User: What surface does this nanobody cover on its target, a pyridoxamine 5'-phosphate oxidase N-terminal domain-containing protein from Ilumatobacter?

Target: MKLPEAYFDLLDAPVNGLLATVMSSGAPQVSPVWFLRDGDEILVSSVGGRLRERHVSANPSVAFTVVDPRNLMRYIEIRGTMTVTADPTASTRDAVCRKHGFEDGTAFDKPGTPRITLRLTPTFVVEH

Starting nanobody: EVQLVESGGGLVQAGGSLRLSCVASGITSGLKQMAWYRQPPGNERDWVATIVKDQTTYADSVKGRFTVSRDNAKNTLYLQMNSLEPEDTATYYCWDEHRLIWGQGTLVTVSS

Predicted structure:
Amino acid sequence: MKLPEAYFDLLDAPVNGLLATVMSSGAPQVSPVWFLRDGDEILVSSVGGRLRERHVSANPSVAFTVVDPRNLMRYIEIRGTMTVTADPTASTRDAVCRKHGFEDGTAFDKPGTPRITLRLTPTFVVEH
Amino acid sequence: EVQLVESGGGLVQAGGSLRLSCVASGITSGLKQMAWYRQPPGNERDWVATIVKDQTTYADSVKGRFTVSRDNAKNTLYLQMNSLEPEDTATYYCWDEHRLIWGQGTLVTVSS
């Protein structure tokens, strides 16, 4: 599914997204994340072996919202499926860090921290 | 209720310095991802600086002159502004990225 070009300014800006996942109990969990737009998909870098990876692997159904900090009434909601891919060079972490103005992504990790890429493929989009 | 309150704005001559504070109330832990923005008269709100963990990044127009810092024990974000120029005249806002909360702003006027 295509993402609306009218929201590329927001999706390409150095802002947080709110990622909702489904826990093993079936309850929702939401947390702020850094992200990248890759065409019509959303990438999130996560530390491997943590709770977010386990929830996504068990239930790939997610929702993702980005709010415009200059107009809090403007936001985009993206629902879809999220897949997990290994990121042994931490390339997604480094690209996300650069988007946010930080040239050295290793400053955010301990040495040897495993990184994975979470990829959201949209199935439904709500523009606000 | 979480609130951000900026202070320390005022009138200063070009070349001078000011230190802005942003106090967060209604929280019991440190600030995580915080930023300063500014809105020059008649213009849109522009990004100034961000602090995440112990990492900072600055807009090119203020790099080398402004320093953002925080004191998590006091839930306070600071902006040290040195070598002020008339172009720095603006209302300065504190932004909590995780909570999506703006402060009310503090006016800085830099006279030539």

Advisor: It covers a loop-rich patch: the target's loops around Asn16, Pro69 and Phe102, strand residues Trp34 and Val67, and helical Ala107 and Phe108. All structures and binding outcomes here come from computer prediction, not measurement. Numbering runs sequentially along each chain, with no antibody scheme.

User: The first round mutates the binder: arginine in place of Gln55 and glycine in place of Thr57 in CDR2, and methionine in place of Leu100 in CDR3. Keep or toss?

Advisor: Keep; predicted binding improves, and this becomes the working design. Arg55 lies against target Phe102, Ala107 and Phe108 as glutamine did, adding a hydrogen bond to the Ala107 backbone. Gly57 gives up threonine's hydrogen bond to target Gly101 and only grazes that loop. Met100 still touches target Val67, while the binder's Trp47 gains contact with target Pro14 and His100. No single mutation can take the credit.

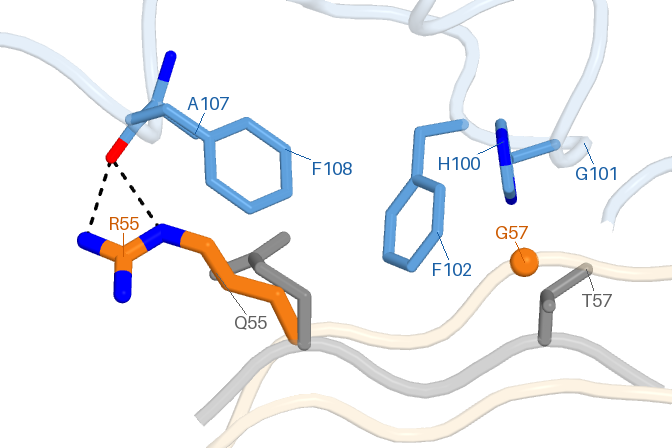
Arginine in place of Gln55 and glycine in place of Thr57 near target Gly101, Phe102, Ala107 and Phe108, with old side chains gray, new ones orange and target residues blue. Dashes in these pictures mark polar contacts in a single prediction; only those that persist from model to model count as bonds in the text.

User: Isoleucine in place of both Gln33 and Thr50, with tyrosine in place of Arg55: stronger or weaker?

Advisor: Much weaker, by prediction, with no reliable pose. In the working design, CDR1's Gln33 hydrogen-bonds to target Asn16 and Trp34, and CDR2's Thr50 rests against target Phe102. Isoleucine's side chain cannot make those bonds, though any of the mutations could be responsible.

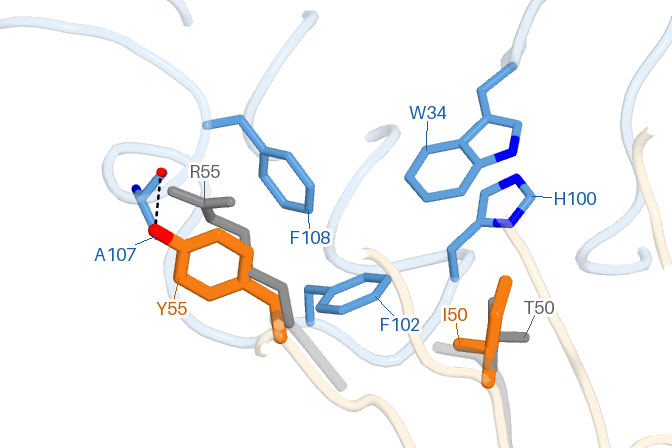
Tyrosine in place of Arg55 and isoleucine in place of Thr50, with target Trp34, Phe102 and Phe108.

User: Do methionine in place of Arg55, aspartate in place of Gly57 and leucine in place of His98 make the binder less effective?

Advisor: Yes, far less in the prediction, which finds no convincing placement. CDR3's His98 only skimmed target Asn16 and Pro32. Losing arginine's hydrogen bond or putting a charge beside the target's Gly101 loop might matter more, but the effects are entangled.

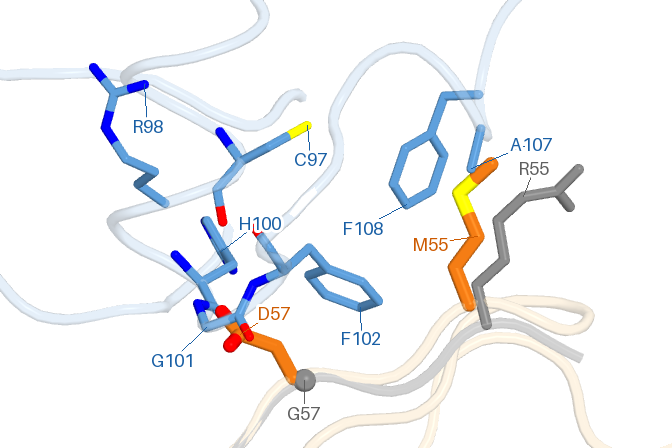
Methionine in place of Arg55 and aspartate in place of Gly57, laid onto the earlier pose near target Gly101, Phe102 and Phe108.

User: How would leucine in place of Gly57, alone, fare against the working design?

Advisor: Likely far worse; the modelled pose becomes uncertain. Glycine sits right by target His100, Gly101 and Phe102, so leucine may be too bulky for that close approach.

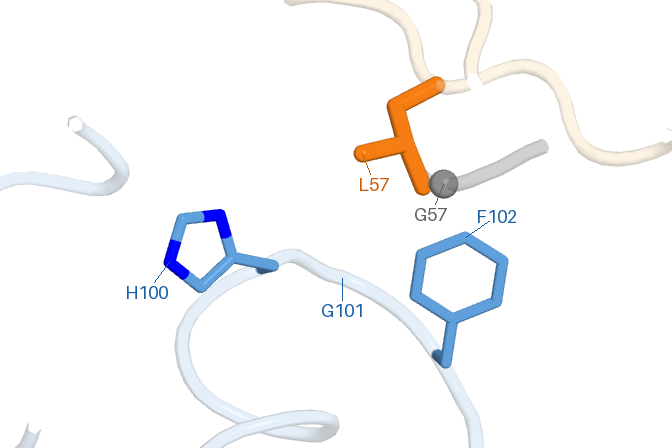
Leucine in place of Gly57 beside target His100, Gly101 and Phe102.

User: And serine in place of Gly57: keep or toss?

Advisor: Toss; predicted binding drops sharply. Serine hydrogen-bonds to the target's His100 backbone and touches Gly101 and Phe102. However, the binder loses Thr50's contact with target Phe102, Tyr58's backbone bond to target Gly101 and Lys63's salt bridge to target Glu103. Even a small side chain seems to disturb the surrounding fit.

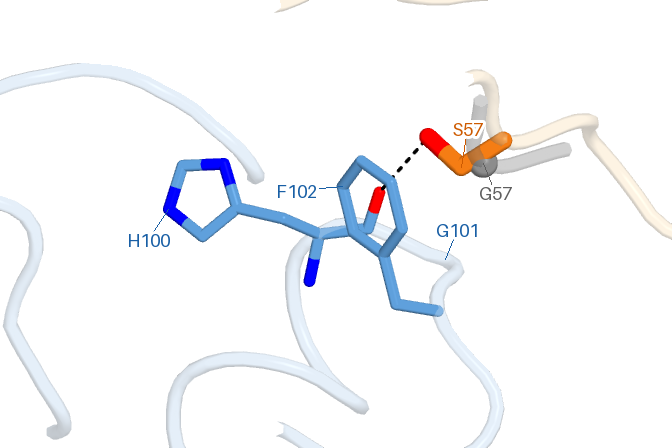
Serine in place of Gly57 beside target His100, Gly101 and Phe102.

User: Stronger or weaker with phenylalanine in place of Arg55, aspartate in place of Gly57 and histidine in place of Tyr58?

Advisor: Much weaker, as modelled, and no pose is dependable. Phenylalanine lacks arginine's polar tip, while CDR2's Tyr58 bonded to the target through its backbone, which histidine retains. Filling position 57 is a plausible cause, though not isolated here.

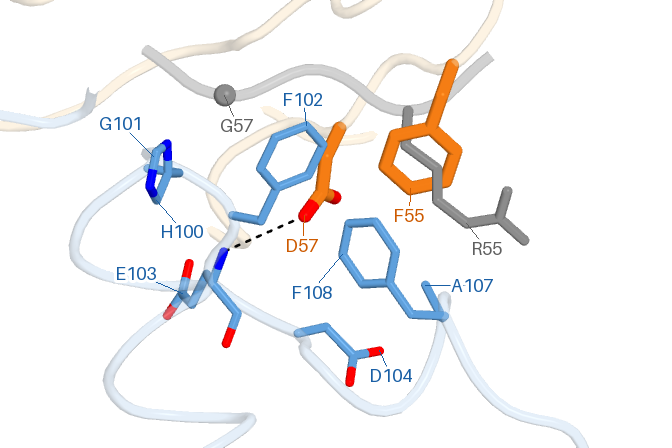
Phenylalanine in place of Arg55 and aspartate in place of Gly57, with target Gly101, Phe102 and Phe108.

User: Does serine in place of Thr50 leave the binder less effective?

Advisor: Yes, predicted binding is far poorer. Without threonine's methyl group, the residue hardly reaches target Phe102, and the binder's Gln33 loses its hold on target Trp34. That methyl may help seat this whole part of the interface.

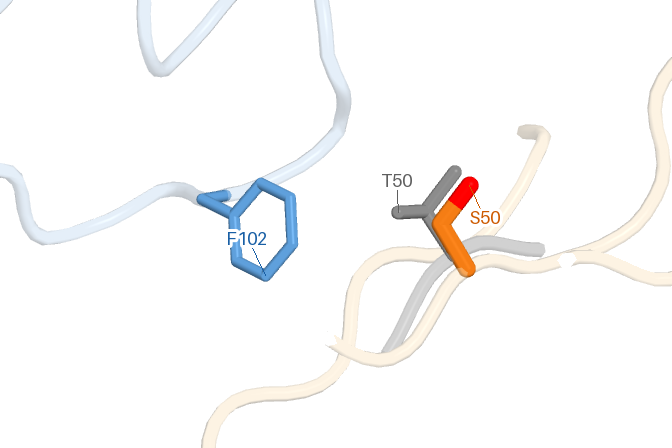
Serine in place of Thr50 beside target Phe102.

User: How would the binder fare with tyrosine in place of Arg55, glutamine in place of Glu97 and methionine in place of His98?

Advisor: Likely worse than the working design. Tyr55 keeps arginine's contacts, including the bond to target Ala107, and Met98 settles against target Pro32. CDR3's Glu97 hydrogen-bonded to the target's Asn16 backbone, whereas glutamine merely brushes that loop. This loosening could contribute, but it is not tested alone.

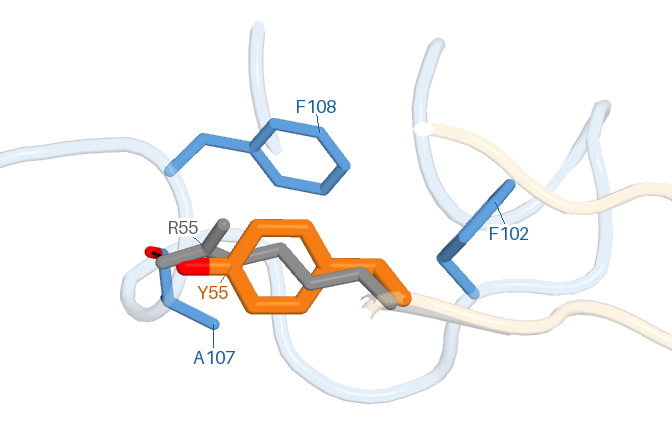
Tyrosine in place of Arg55 beside target Phe102, Ala107 and Phe108.

User: Tryptophan in place of Glu97: keep or toss?

Advisor: Keep; computed binding improves, making this the new working design. The hydrogen bond to target Asn16 goes, but the indole ring spreads across target Val15, Asn16 and Pro69. Covering this partly nonpolar surface appears to be worth more than glutamate's bond.

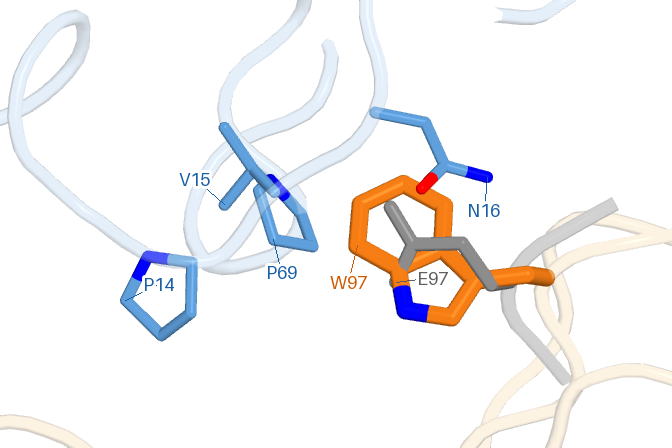
Tryptophan in place of Glu97 with target Pro14, Val15, Asn16 and Pro69.

User: Is binding stronger or weaker with histidine in place of Gln33?

Advisor: It is predicted to be much weaker. Glutamine's flexible amide links target Asn16 and Trp34, whereas histidine makes no lasting contact. The binder's Thr50 also comes away from target Phe102.

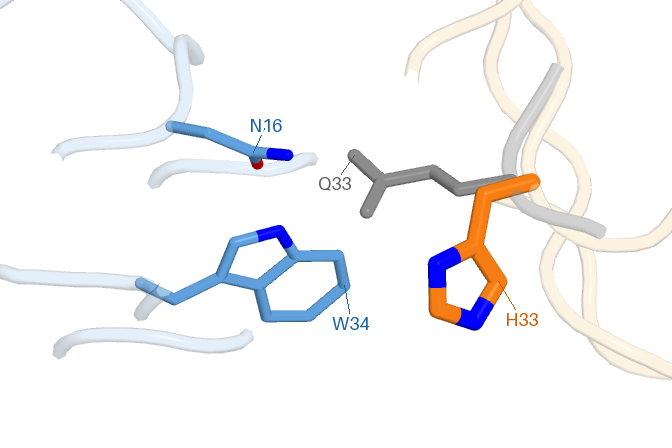
Histidine in place of Gln33 near target Asn16 and Trp34.

User: Does tyrosine in place of Gln33 make the binder less effective?

Advisor: Yes, far less effective in the prediction. Tyrosine hydrogen-bonds to target Asn16 and Trp34 and lies against both, so its own contacts don't explain the drop. As with histidine, the binder's Thr50 loses target Phe102, suggesting that a ring here upsets the neighboring fit.

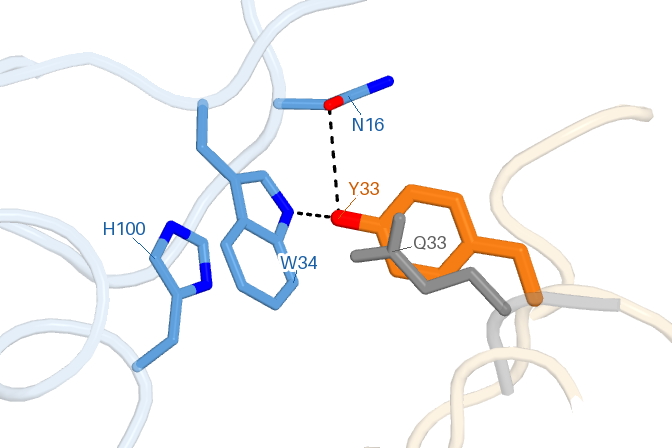
Tyrosine in place of Gln33 with target Asn16, Trp34 and His100.

User: How would leucine in place of Arg55, arginine in place of Gly57 and glutamine in place of Trp97 fare?

Advisor: Likely far worse than the working design, and the pose shifts. Leu55 keeps the packing but loses the bond to target Ala107, while Arg57 presses against target Gly101 and Phe102. Gln97 hydrogen-bonds to target Asn16 but leaves Val15 and Pro69. The binder's Trp47 also loses target Pro14 and His100, and new contacts from its Val52 and Arg45 apparently fail to compensate.

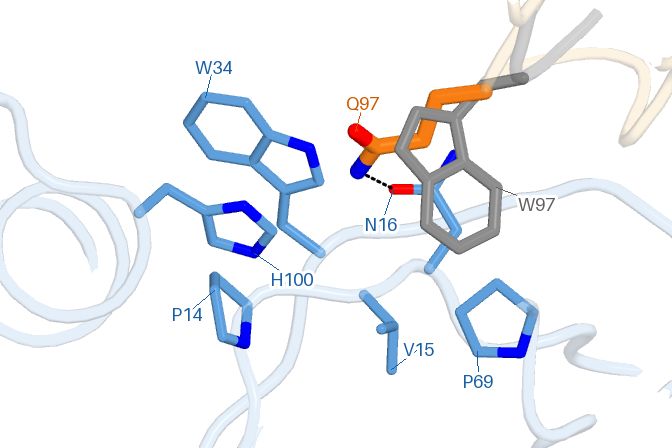
Glutamine in place of Trp97 with target Val15, Asn16 and Pro69.

User: Keep or toss isoleucine in place of Gly57?

Advisor: Toss; predicted binding is far worse, without a trustworthy pose. Isoleucine branches close to the backbone, probably crowding the target's Gly101 loop where glycine just skims it.

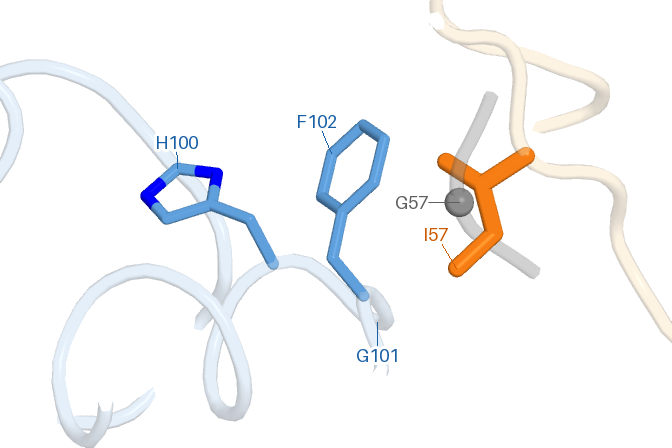
Isoleucine in place of Gly57 beside target His100, Gly101 and Phe102.

User: Lysine in place of Arg55, serine in place of Thr56 and tyrosine in place of Gly57: stronger or weaker?

Advisor: Much weaker by computation, with the binder's position unresolved. Lysine preserves the charge, and CDR2's Thr56 had only glancing contact with target Gly101 and Phe102. The large ring at 57 is the likeliest suspect, judging from the single mutations there.

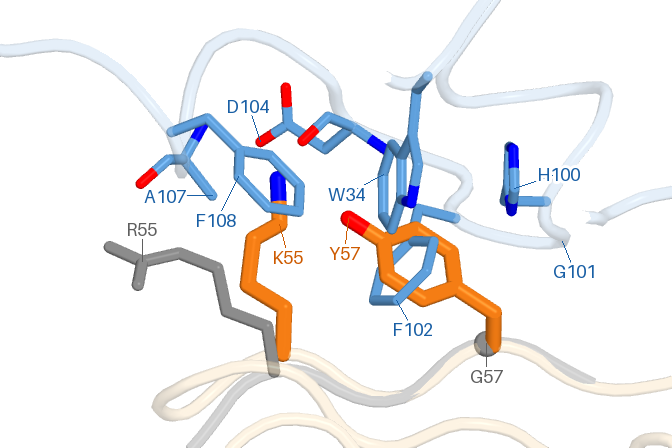
Lysine in place of Arg55 and tyrosine in place of Gly57, laid onto the earlier pose near target Gly101, Phe102 and Phe108.

User: Is the binder less effective with tyrosine in place of Gln33, phenylalanine in place of Thr56 and leucine in place of Gly57?

Advisor: Yes, far less, and the prediction settles on no credible arrangement. Tyr33, at the site facing target Asn16 and Trp34, and Leu57, by the target's Gly101 loop, each fared badly alone. Phe56's own effect cannot be separated out.

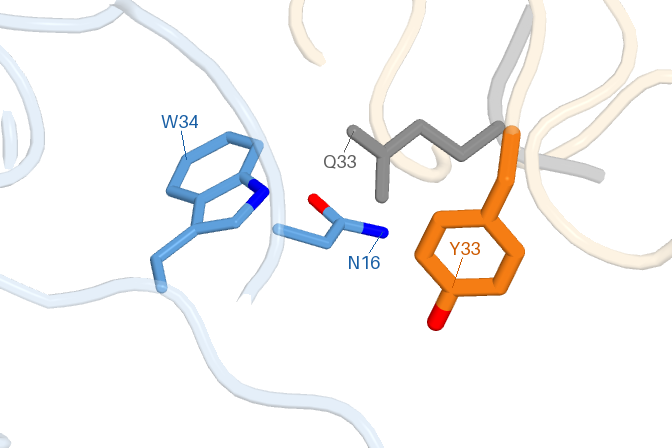
Tyrosine in place of Gln33, laid onto the earlier pose near target Asn16 and Trp34.

User: How would serine in place of Tyr58 compare with the working design?

Advisor: Likely on par, so the working design stays. The backbone hydrogen bond to target Gly101 survives, and the binder's Lys63 gains a bond to that glycine too. The tyrosine ring seems to add little.

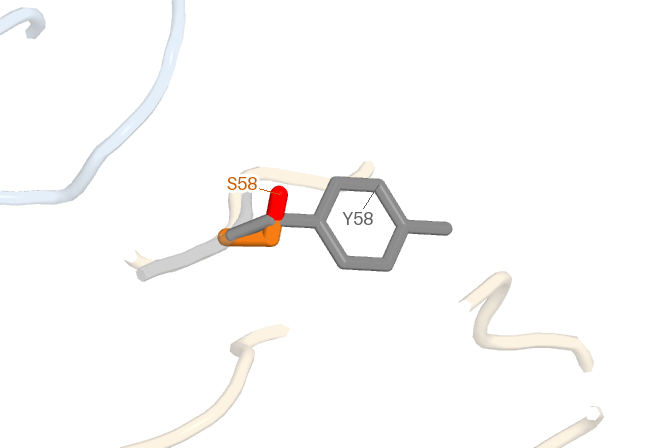
Serine in place of Tyr58, with no target residue close enough to be drawn.

User: Proline in place of Tyr58: keep or toss?

Advisor: Either; predicted binding is about the same, and tyrosine stays. Proline, which has no backbone NH, loses the bond to target Gly101, and the binder's Arg55 slips off target Phe102. In exchange, the binder's Trp47 meets target Gly101 and its Thr50 bonds to the target's His100 backbone, which may offset the losses.

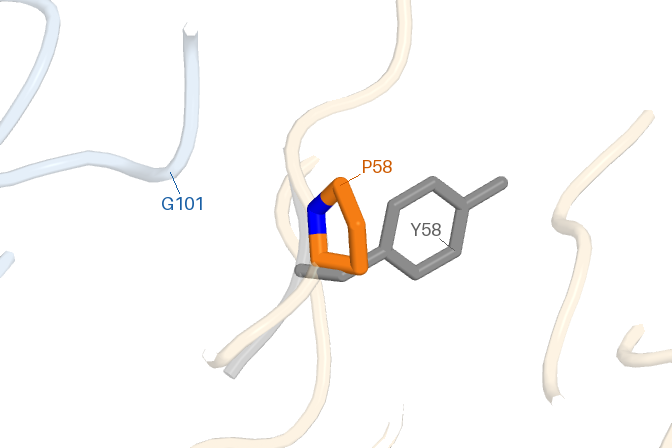
Proline in place of Tyr58 beside target Gly101.

User: Stronger or weaker with asparagine in place of Gln33, serine in place of Thr56 and leucine in place of Gly57?

Advisor: Much weaker is the prediction, with no secure pose. The shorter asparagine may not span target Asn16 and Trp34, but Leu57 alone already gave such a result, so little can be concluded about the other mutations.

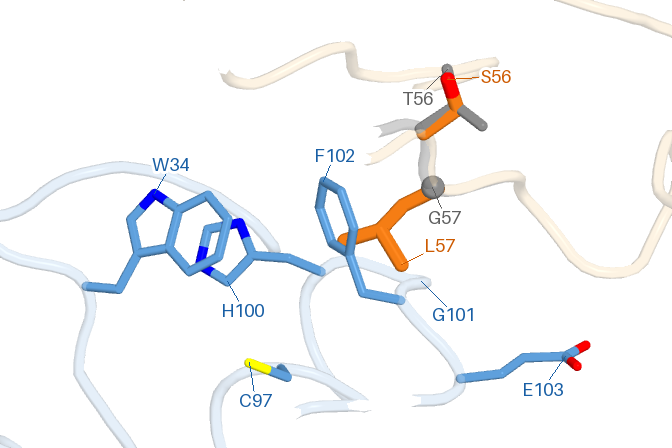
Leucine in place of Gly57 and serine in place of Thr56, laid onto the earlier pose near target His100, Gly101 and Phe102.

User: Do alanine in place of Val52, isoleucine in place of Arg55 and threonine in place of Gly57 make it less effective?

Advisor: Yes, far less as modelled, and its placement is doubtful. Alanine shortens the CDR2 side chain that touched target Trp34, and isoleucine cannot supply arginine's bond to target Ala107. The starting design did hold a pose with Thr57, so threonine alone may not explain this.

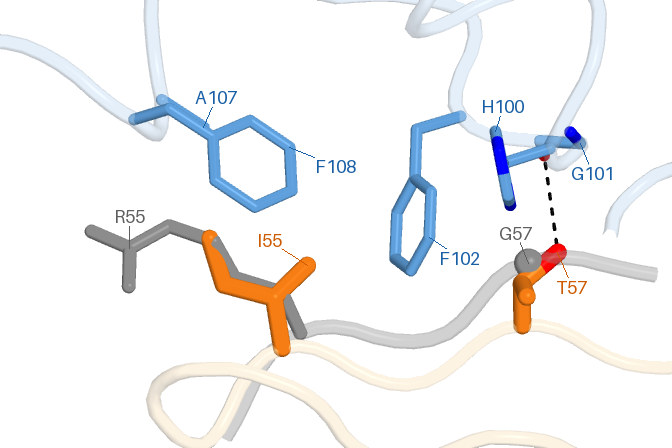
Isoleucine in place of Arg55 and threonine in place of Gly57, with target Gly101, Phe102, Ala107 and Phe108.

User: Which design is best overall?

Advisor: The one carrying Arg55, Gly57, Trp97 and Met100. It is predicted to bind far better than the start, with a confidently modelled interface.

Final nanobody: EVQLVESGGGLVQAGGSLRLSCVASGITSGLKQMAWYRQPPGNERDWVATIVKDRTGYADSVKGRFTVSRDNAKNTLYLQMNSLEPEDTATYYCWDWHRMIWGQGTLVTVSS

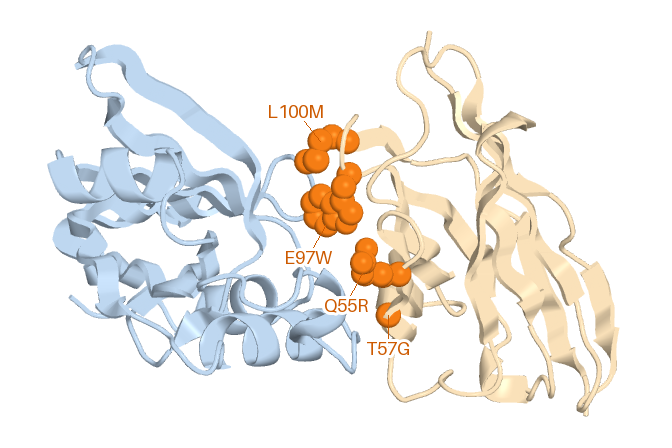
The final complex, with the target pale blue, the binder pale orange and side chains that differ from the start as orange spheres.

User: So what does this target want from a binder?

Advisor: The predictions favor a close fit along its His100 to Phe102 stretch, with the binder's Gly57 leaving room and Thr50 supplying a methyl group against target Phe102. They favor glutamine at binder position 33, bonding to target Asn16 and Trp34, and a broad aromatic at 97 over target Val15, Asn16 and Pro69. Arg55 offers a long chain against target Phe102 and Phe108 and a donor for the Ala107 backbone, though it was never mutated alone.

Around these, the binder's Trp47, Val52, Trp95, Met100 and Trp102 provide nonpolar contact, while its Glu44 and Lys63 pair with target Arg70 and Glu103. Position 58 tolerates serine or proline. The predictions argue against adding a side chain at 57, putting a ring at 33 or trimming Thr50, and against trusting a new hydrogen bond that costs the packing around it.